Reshaping a nanobody against a Burkholderiaceae surface antigen protein

The surface our nanobody covers is part helix, part strand and part loop. Leucines and tryptophans give it a hydrophobic character, mixed with glutamines, an asparagine and several lysines. It belongs to a surface antigen domain-containing protein from Burkholderiaceae, and our sequence may be just one domain of it. Every structure and binding effect here is computed, with none measured.

Here is the target: MPSLHRAPARACIRTTVAVAFAAASAGAFAANLGFLNNTPITYMKQRDLQALNKAAQTALDTKKDGESLDWNNEGTGNTVAINGTVTPHETFDSDGLKCRKITLVANAKGQTQTWAPTACKQADGKWKLKKQ

And here is the starting nanobody, numbered sequentially along its chain, as the target is: QVQLVESGGGLVQAGGSLRLSCAASESISSFWAMGWFRQAPGPEREFVATIAWLGGAKYYRNSVKGRFTISRDNAKNTVYLQMNNMKPEDTAVYYCAASWWLNLDEEYDVDYWGQGTQVTVSS

Co-folded model of the target and the binder:
């Protein structure tokens, strides 16, 4: 019978697995880190990240909410083709700064990875990630 | 105003190890990238290692790959450079760097610098 104190009872299953996770360290069971081995970020090299960053900064500065900018890694020297979109949305004020949510999409090797950080424009005009 | 303060430099014998730390005055999760550059005796400051906000991707200069490890501790607002099997050519002033760019492999990309810490590797 489930009880209102099931939160402690659920810990027994998690406790056993948690010990195994600590022993497994950098293996496939490191919290959410193992899934990164098969995602587009694992194929991205330095110049590919530069391409994404340039697109993100351009979109944050120039695109309307909901307006996408395409990006890809042509010319970066990576043999893995990577492409995607960056889309700002939900522009708002927070702590006296202009802030925007921006969706970053990367596609590689038939897989898609998406990030949706919030960035806030600083007094010097640079976009800084908002603390989560 | 962001302040980056390096520590852990010093004298080490060839084959030895040092660990550099860079404490930041703001949350390090606010930067797109953090990393290390070094300036040997001579004119140029060169990229050493970077750790990116996106998935914690790590990138290294080829000559240090396999010997140096960059890491971060968000709770302590600190980025580390573990330097193993050090060689005389690793002698340099090491600078912590932070950037609003997803990648941090050239001086152009750097928005904030630390003051530097001397590392000397004796034969």
């Amino acid at each position: 019978m489930p009880s209102l104190h099931r939160a402690p009872a659920r810990a027994c299953i998690r406790t056993t697995v948690a010990v195994a996770f600590a022993a497994a360290s950098a293996g496939a069971f490191a919290a959410n880190l193992g899934f990164l081995n098969n995602t587009p970020i694992t194929y991205m090299k330095q110049r590919d990240l530069q391409a994404l960053n340039k697109a993100a900064q351009t979109a944050l500065d120039t695109k309307k909410d909901g307006e996408s900018l395409d990006w890809n890694n042509e010319g970066t020297g990576n043999t893995v083709a990577i492409n995607g979109t960056v889309t700002p949305h939900e522009t708002f004020d927070s702590d006296g700064l202009k802030c925007r949510k921006i969706t970053l999409v990367a596609n590689a090797k038939g897989q898609t990875q998406t990030w949706a950080p919030t960035a806030c424009k600083q007094a010097d005009g640079k976009w800084k990630l908002k603390k989560q | 105003q962001v302040q980056l303060v390096e520590s852990g430099g010093g004298l080490v014998q060839a084959g030895g190890s040092l660990r550099l730390s860079c404490a930041a005055s703001e949350s390090i999760s606010s930067f797109w990238a953090m990393g290390w550059f070094r300036q040997a005796p001579g004119p140029e400051r060169e990229f050493v290692a970077t750790i990116a906000w996106l998935g914690g991707a790590k990138y290294y200069r080829n000559s240090v790959k396999g010997r140096f490890t960059i890491s971060r501790d968000n709770a302590k607002n600190t980025v580390y450079l573990q330097m193993n099997n050090m060689k005389p050519e690793d002698t340099a002033v090491y600078y912590c760097a932070a950037s609003w760019w997803l990648n941090l492999d050239e001086e152009y990309d750097v928005d904030y610098w630390g003051q530097g810490t001397q590392v000397t590797v004796s034969s």

Each candidate is made from the best design so far, the incumbent, and compared with it.

We begin with Y59M, in the binder's CDR2, which scores below the starting design. Tyr59 lies against the target's Lys45, Gln46 and Leu49. The methionine variant cannot be placed reliably, so we can only infer that a flat ring suits this patch better than a flexible chain.

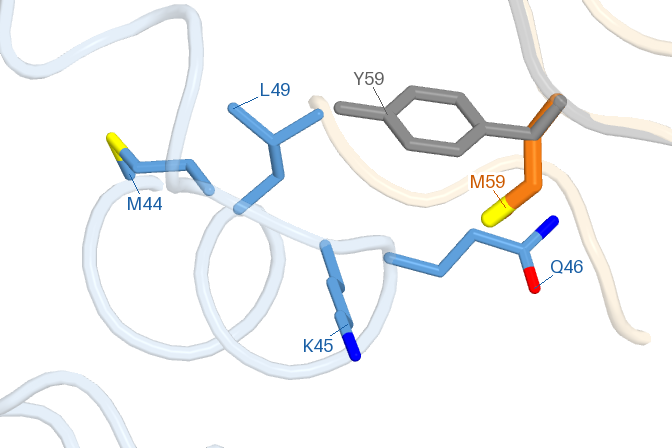
Y59M is laid onto the earlier pose near target Lys45, Gln46 and Leu49, with the old side chain gray, the new one orange and target residues blue. In every panel, a dashed line is a polar contact in that particular model; the text counts only contacts that most of the models share.

L54F, also in CDR2, scores about level with the incumbent, and we keep the leucine. It rests on the target's Ile41 and Trp115. Phenylalanine preserves the hydrophobic character, but its pose is too uncertain to say whether it makes the same contacts.

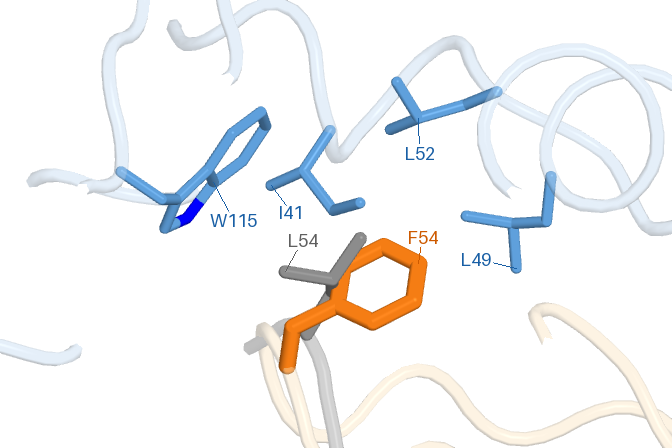
L54F is laid onto the earlier pose beside target Ile41, Leu49, Leu52 and Trp115.

Back at position 59, Y59N scores below the incumbent. There is no dependable pose for the asparagine, but like methionine it gives up the ring that covers target Lys45, Gln46 and Leu49, which may be their shared cost.

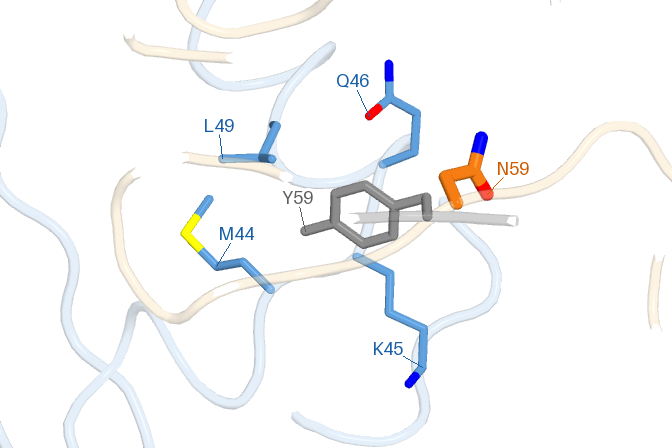
Y59N appears with target Met44, Lys45, Gln46 and Leu49.

Next comes A52V in CDR2, which scores far above the incumbent and replaces it. Alanine and valine both only graze target Leu49, and the binder's framework residue Phe47 loses its contact with target Gln46. These contacts don't explain so large a gain. Perhaps the branched side chain steadies the loop.

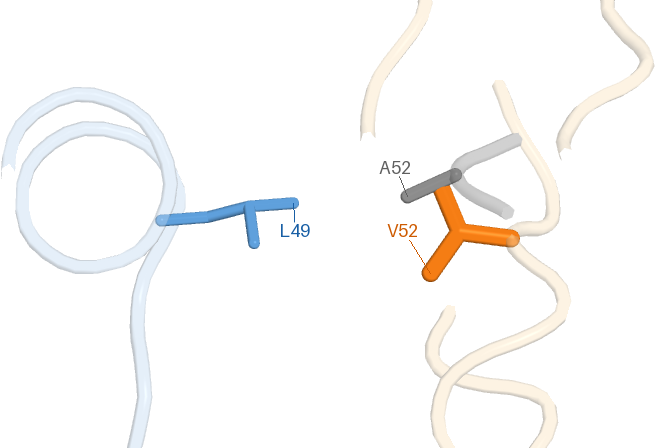
A52V is shown beside target Leu49.

In CDR3, D105E scores far below the new incumbent. Asp105 hydrogen-bonds to Gln46 and Gln50 on the target helix, whereas the glutamate variant yields no trustworthy pose. Since the charge is unchanged, the likely trouble is length: an extra methylene could carry the carboxylate past its partners.

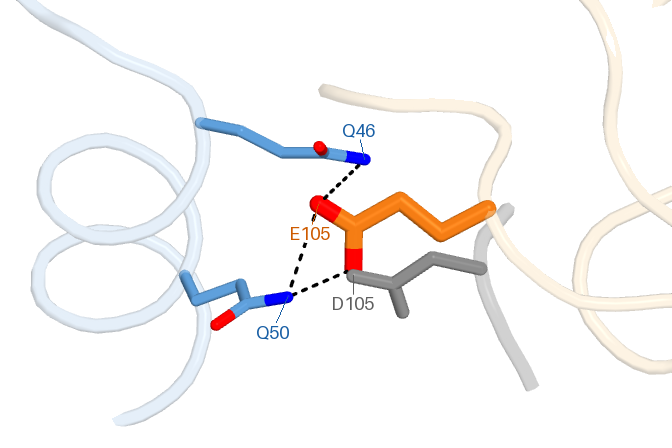
D105E is shown with target Gln46 and Gln50.

With S30V, in CDR1, the candidate scores far below the incumbent. Ser30 just brushes the target's last residues, Lys131 and Gln132, and the valine variant's placement is uncertain. Such light contact explains little, though a branched side chain may disturb the loop's shape.

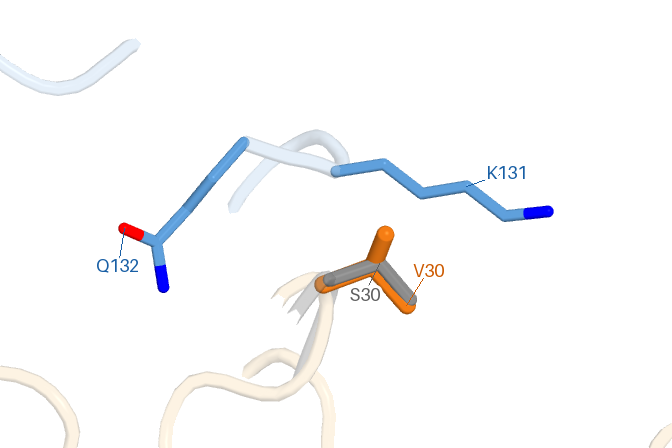
S30V is laid onto the earlier pose near target Lys131 and Gln132.

W100Y, in CDR3, scores above the incumbent and is carried forward. Like tryptophan, tyrosine lies against target Lys128 and Lys131 and makes a backbone-to-backbone hydrogen bond with Leu129. The difference is next door, where binder Trp101 now reaches target Leu60. The smaller ring may let its neighbor settle more closely.

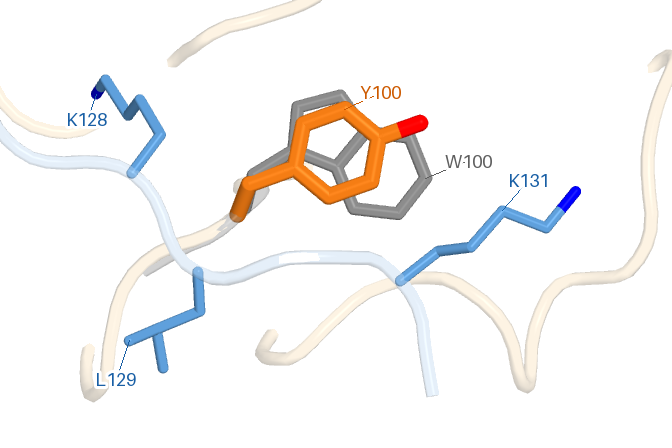
W100Y appears with target Lys128, Leu129 and Lys131.

Returning to CDR2, we find that L54P scores far below the incumbent. Leucine covers target Ile41 and Trp115, while proline scarcely reaches Ile41. CDR1 also loses its hydrogen bonds from Ser29 and Phe31 to target Gln132, and from Trp32 to the backbone of target Lys130. As phenylalanine is tolerated here, proline probably offers too little bulk, constrains the backbone, or both.

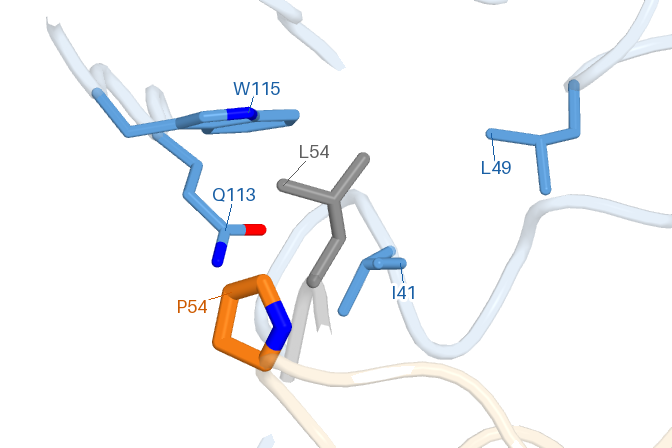
L54P is shown with target Ile41, Leu49, Gln113 and Trp115.

The nearby substitution A57Y scores far below the incumbent. Alanine touches target Ile41; tyrosine instead lies against Met44 and Lys45 and hydrogen-bonds to the Met44 backbone. Locally that looks attractive, but the same CDR1 hydrogen bonds disappear. Accommodating the ring may pull the binder away from the target's tail.

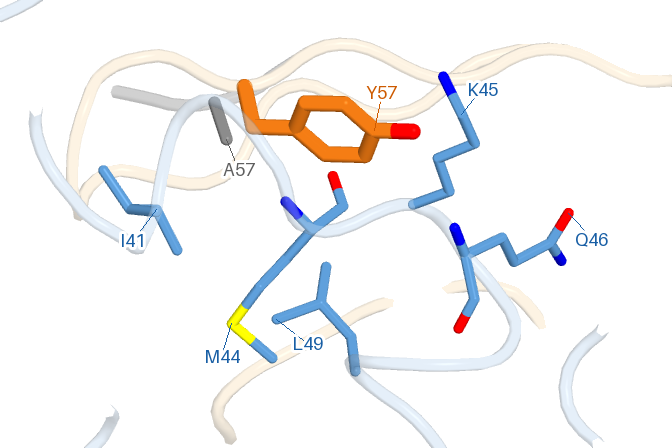
A57Y appears among target Ile41, Met44, Lys45, Gln46 and Leu49.

Now take S30D, which scores below the incumbent. You might expect aspartate to pair with target Lys131, but it only grazes it and loses serine's faint contact with Gln132. Binder Ser29, Phe31 and Trp32 lose contacts with that glutamine too. Together with the valine result, this suggests that the small serine suits the loop.

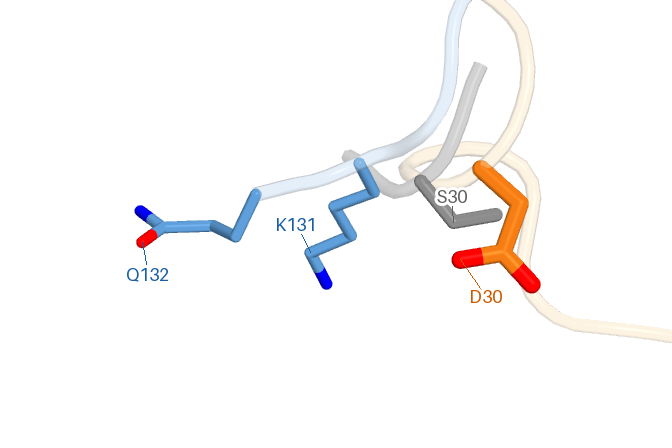
S30D is shown beside target Lys131 and Gln132.

Further along CDR1, W32Y scores above the incumbent and takes its place. Tyrosine keeps the contact with target Leu129 and the hydrogen bond to the Lys130 backbone, but gives up Pro117 and Gln132, and binder Phe31 loses its bond to Gln132. Meanwhile, binder Val52 and Asn103 gain packing against target Leu49 and Asn53, respectively. The smaller ring may allow a closer seat on the helix.

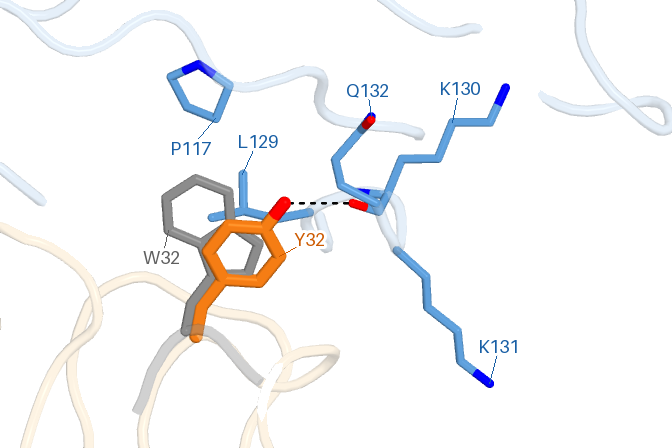
W32Y appears with target Pro117, Leu129, Lys130, Lys131 and Gln132.

The next candidate combines A57L and Y59F in CDR2 with L102F in CDR3. It scores above the incumbent, and all three substitutions stay. Leu57 keeps alanine's contact with target Ile41 and adds Thr42, so this position can accept a larger residue. Phe59 loses tyrosine's hydrogen bond to the target's Met44 backbone but still covers Lys45, Gln46 and Leu49.

Phe102 retains leucine's contacts with target Asn53, Leu104 and Leu129 and adds Leu49, Leu52, Ala56 and Trp115, spanning a largely hydrophobic patch between helix and strands. Elsewhere, binder Tyr32 gains packing with target Trp115 and Lys130, binder Trp53 leaves Trp115 and Pro117, and binder Glu26 loses a salt bridge to Lys131. It is tempting to credit Phe102, but no candidate separates the three changes.

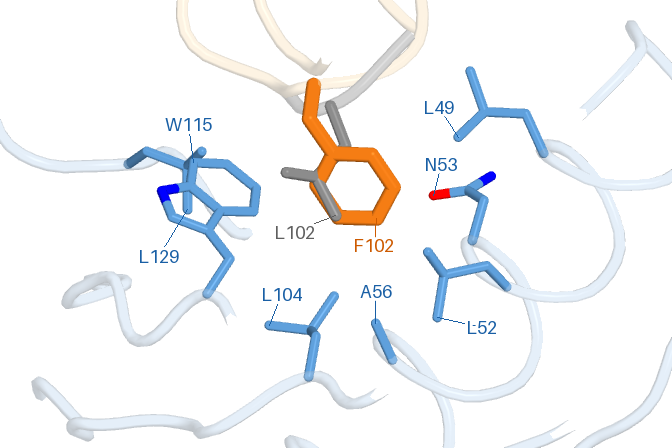
L102F is shown among target Leu49, Leu52, Asn53, Ala56, Leu104, Trp115 and Leu129.

One position along CDR3, N103W scores below the incumbent. Asparagine sits against target Leu49 and Asn53, and tryptophan extends this to Gln46 and Gln50. The Glu26 salt bridge even returns. Yet binder Val52 and Phe102 both lose their packing on target Leu49, so the large ring may win its contacts at its neighbors' expense.

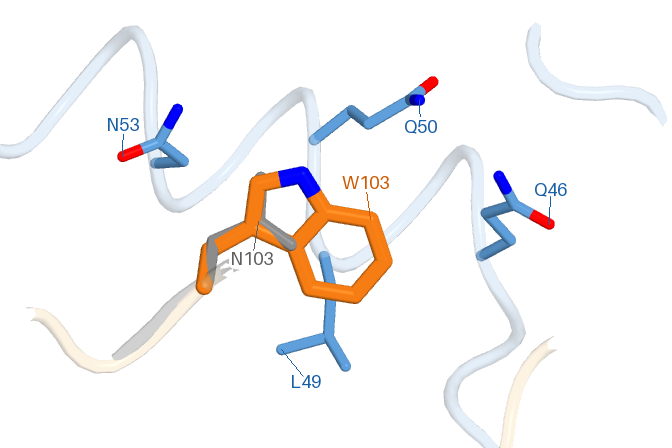
N103W appears with target Gln46, Leu49, Gln50 and Asn53.

At the same position, N103D scores below the incumbent. Aspartate keeps both of asparagine's contacts and adds a hydrogen bond to target Asn53. Contacts elsewhere come and go, with binder Leu57 leaving target Ile41, for example, and offer no clear explanation. One possibility is the cost of partly burying a charge beside target Leu49.

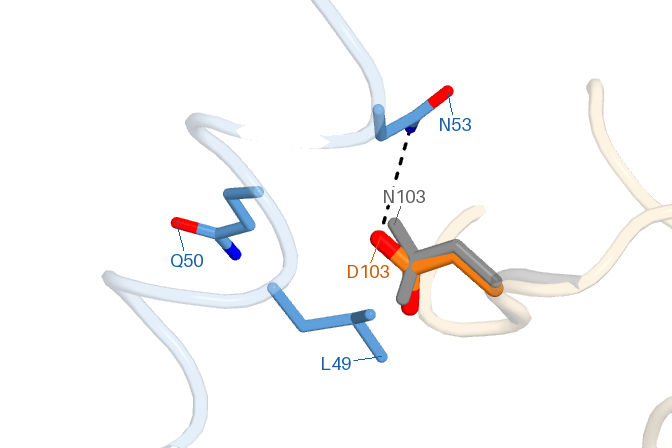
N103D is shown with target Leu49, Gln50 and Asn53.

Still in CDR3, W101L scores far below the incumbent. Trp101 hydrogen-bonds to target Asn53 and stretches from Gln57 and Leu60 on the helix to Trp127, Lys128 and Leu129 on a strand. Leucine merely skims Asn53, Gln57 and Trp127. The pose shifts, and binder Tyr32 loses its hold on target Trp115 and Lys130. Leucine has neither the indole's breadth nor its hydrogen-bond donor, and both plausibly matter.

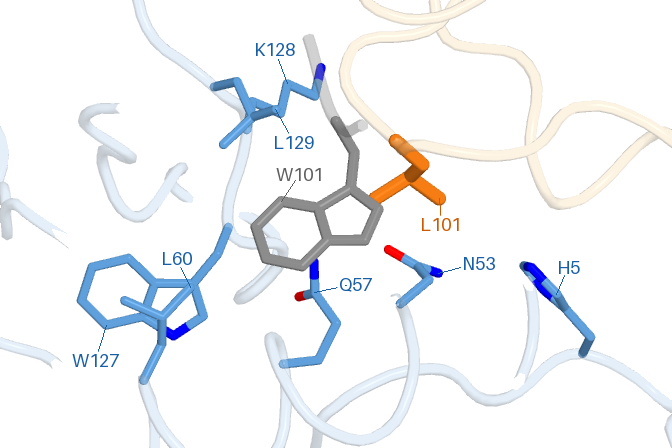
W101L appears with target residues including Asn53, Gln57, Leu60, Trp127, Lys128 and Leu129.

Another candidate joins Y32L in CDR1 with S99T and D111W in CDR3, and scores far below the incumbent. The binder adopts a different pose. Leu32 touches target Thr42 in place of tyrosine's Trp115, Leu129 and Lys130. Thr99 has no stable contact, where serine grazes target Lys128. Trp111 gives up aspartate's salt bridge to that lysine and only brushes target Phe29. Losing the ring or the charge pair could be responsible, but we cannot apportion the blame.

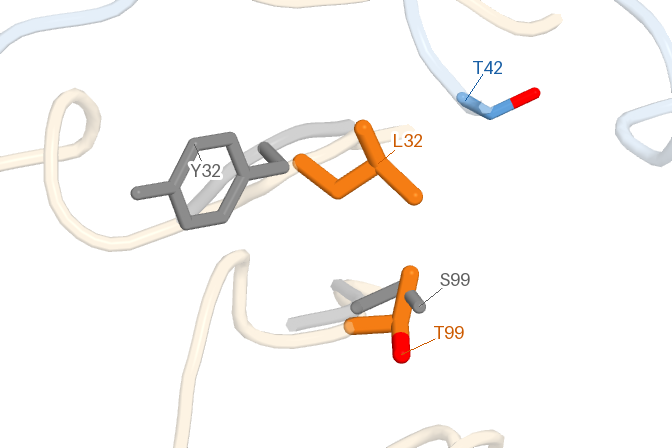
Y32L and S99T are shown near target Thr42, with the old binder laid onto the new pose.

The best design overall therefore carries W32Y, A52V, A57L, Y59F, W100Y and L102F. It scores far above the start, and its interface is predicted with confidence.

Here is its sequence: QVQLVESGGGLVQAGGSLRLSCAASESISSFYAMGWFRQAPGPEREFVATIVWLGGLKFYRNSVKGRFTISRDNAKNTVYLQMNNMKPEDTAVYYCAASYWFNLDEEYDVDYWGQGTQVTVSS

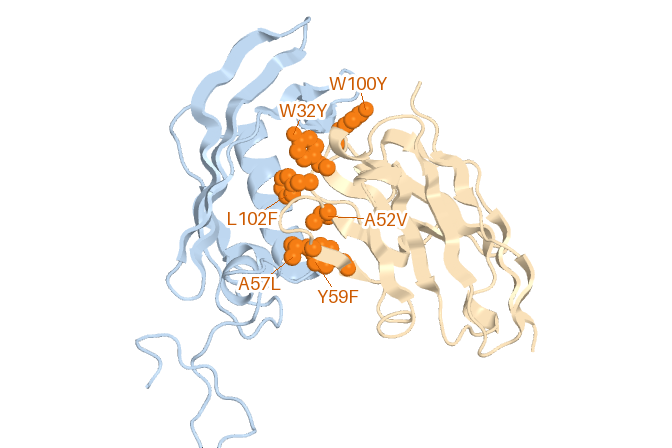
The whole final complex shows the target in pale blue and the binder in pale orange, with side chains that differ from the start as orange spheres.

So what does this target want? The predictions favor an aromatic CDR3 spanning helix and strands: tyrosine at binder position 100 along target Lys128, tryptophan at 101 bonding to Asn53, and phenylalanine at 102 in the hydrophobic patch, though that residue is tested only in combination. Around them, they favor a modest, neutral asparagine at 103 and a short aspartate at 105 for target Gln46 and Gln50. The favored design also keeps binder Asp111 paired with target Lys128.

In CDR2, the predictions favor valine at 52, a sizeable hydrophobic residue at 54 and an aromatic ring at 59, with leucine accommodated at 57. In CDR1, they favor serine at 30 and tyrosine at 32, reaching the backbone of target Lys130. They disfavor proline at 54, tyrosine at 57, leucine at 101, a bulky ring or negative charge at 103, and a longer acid at 105. Throughout, a new contact is worth weighing against what the rest of the predicted interface gives up for it.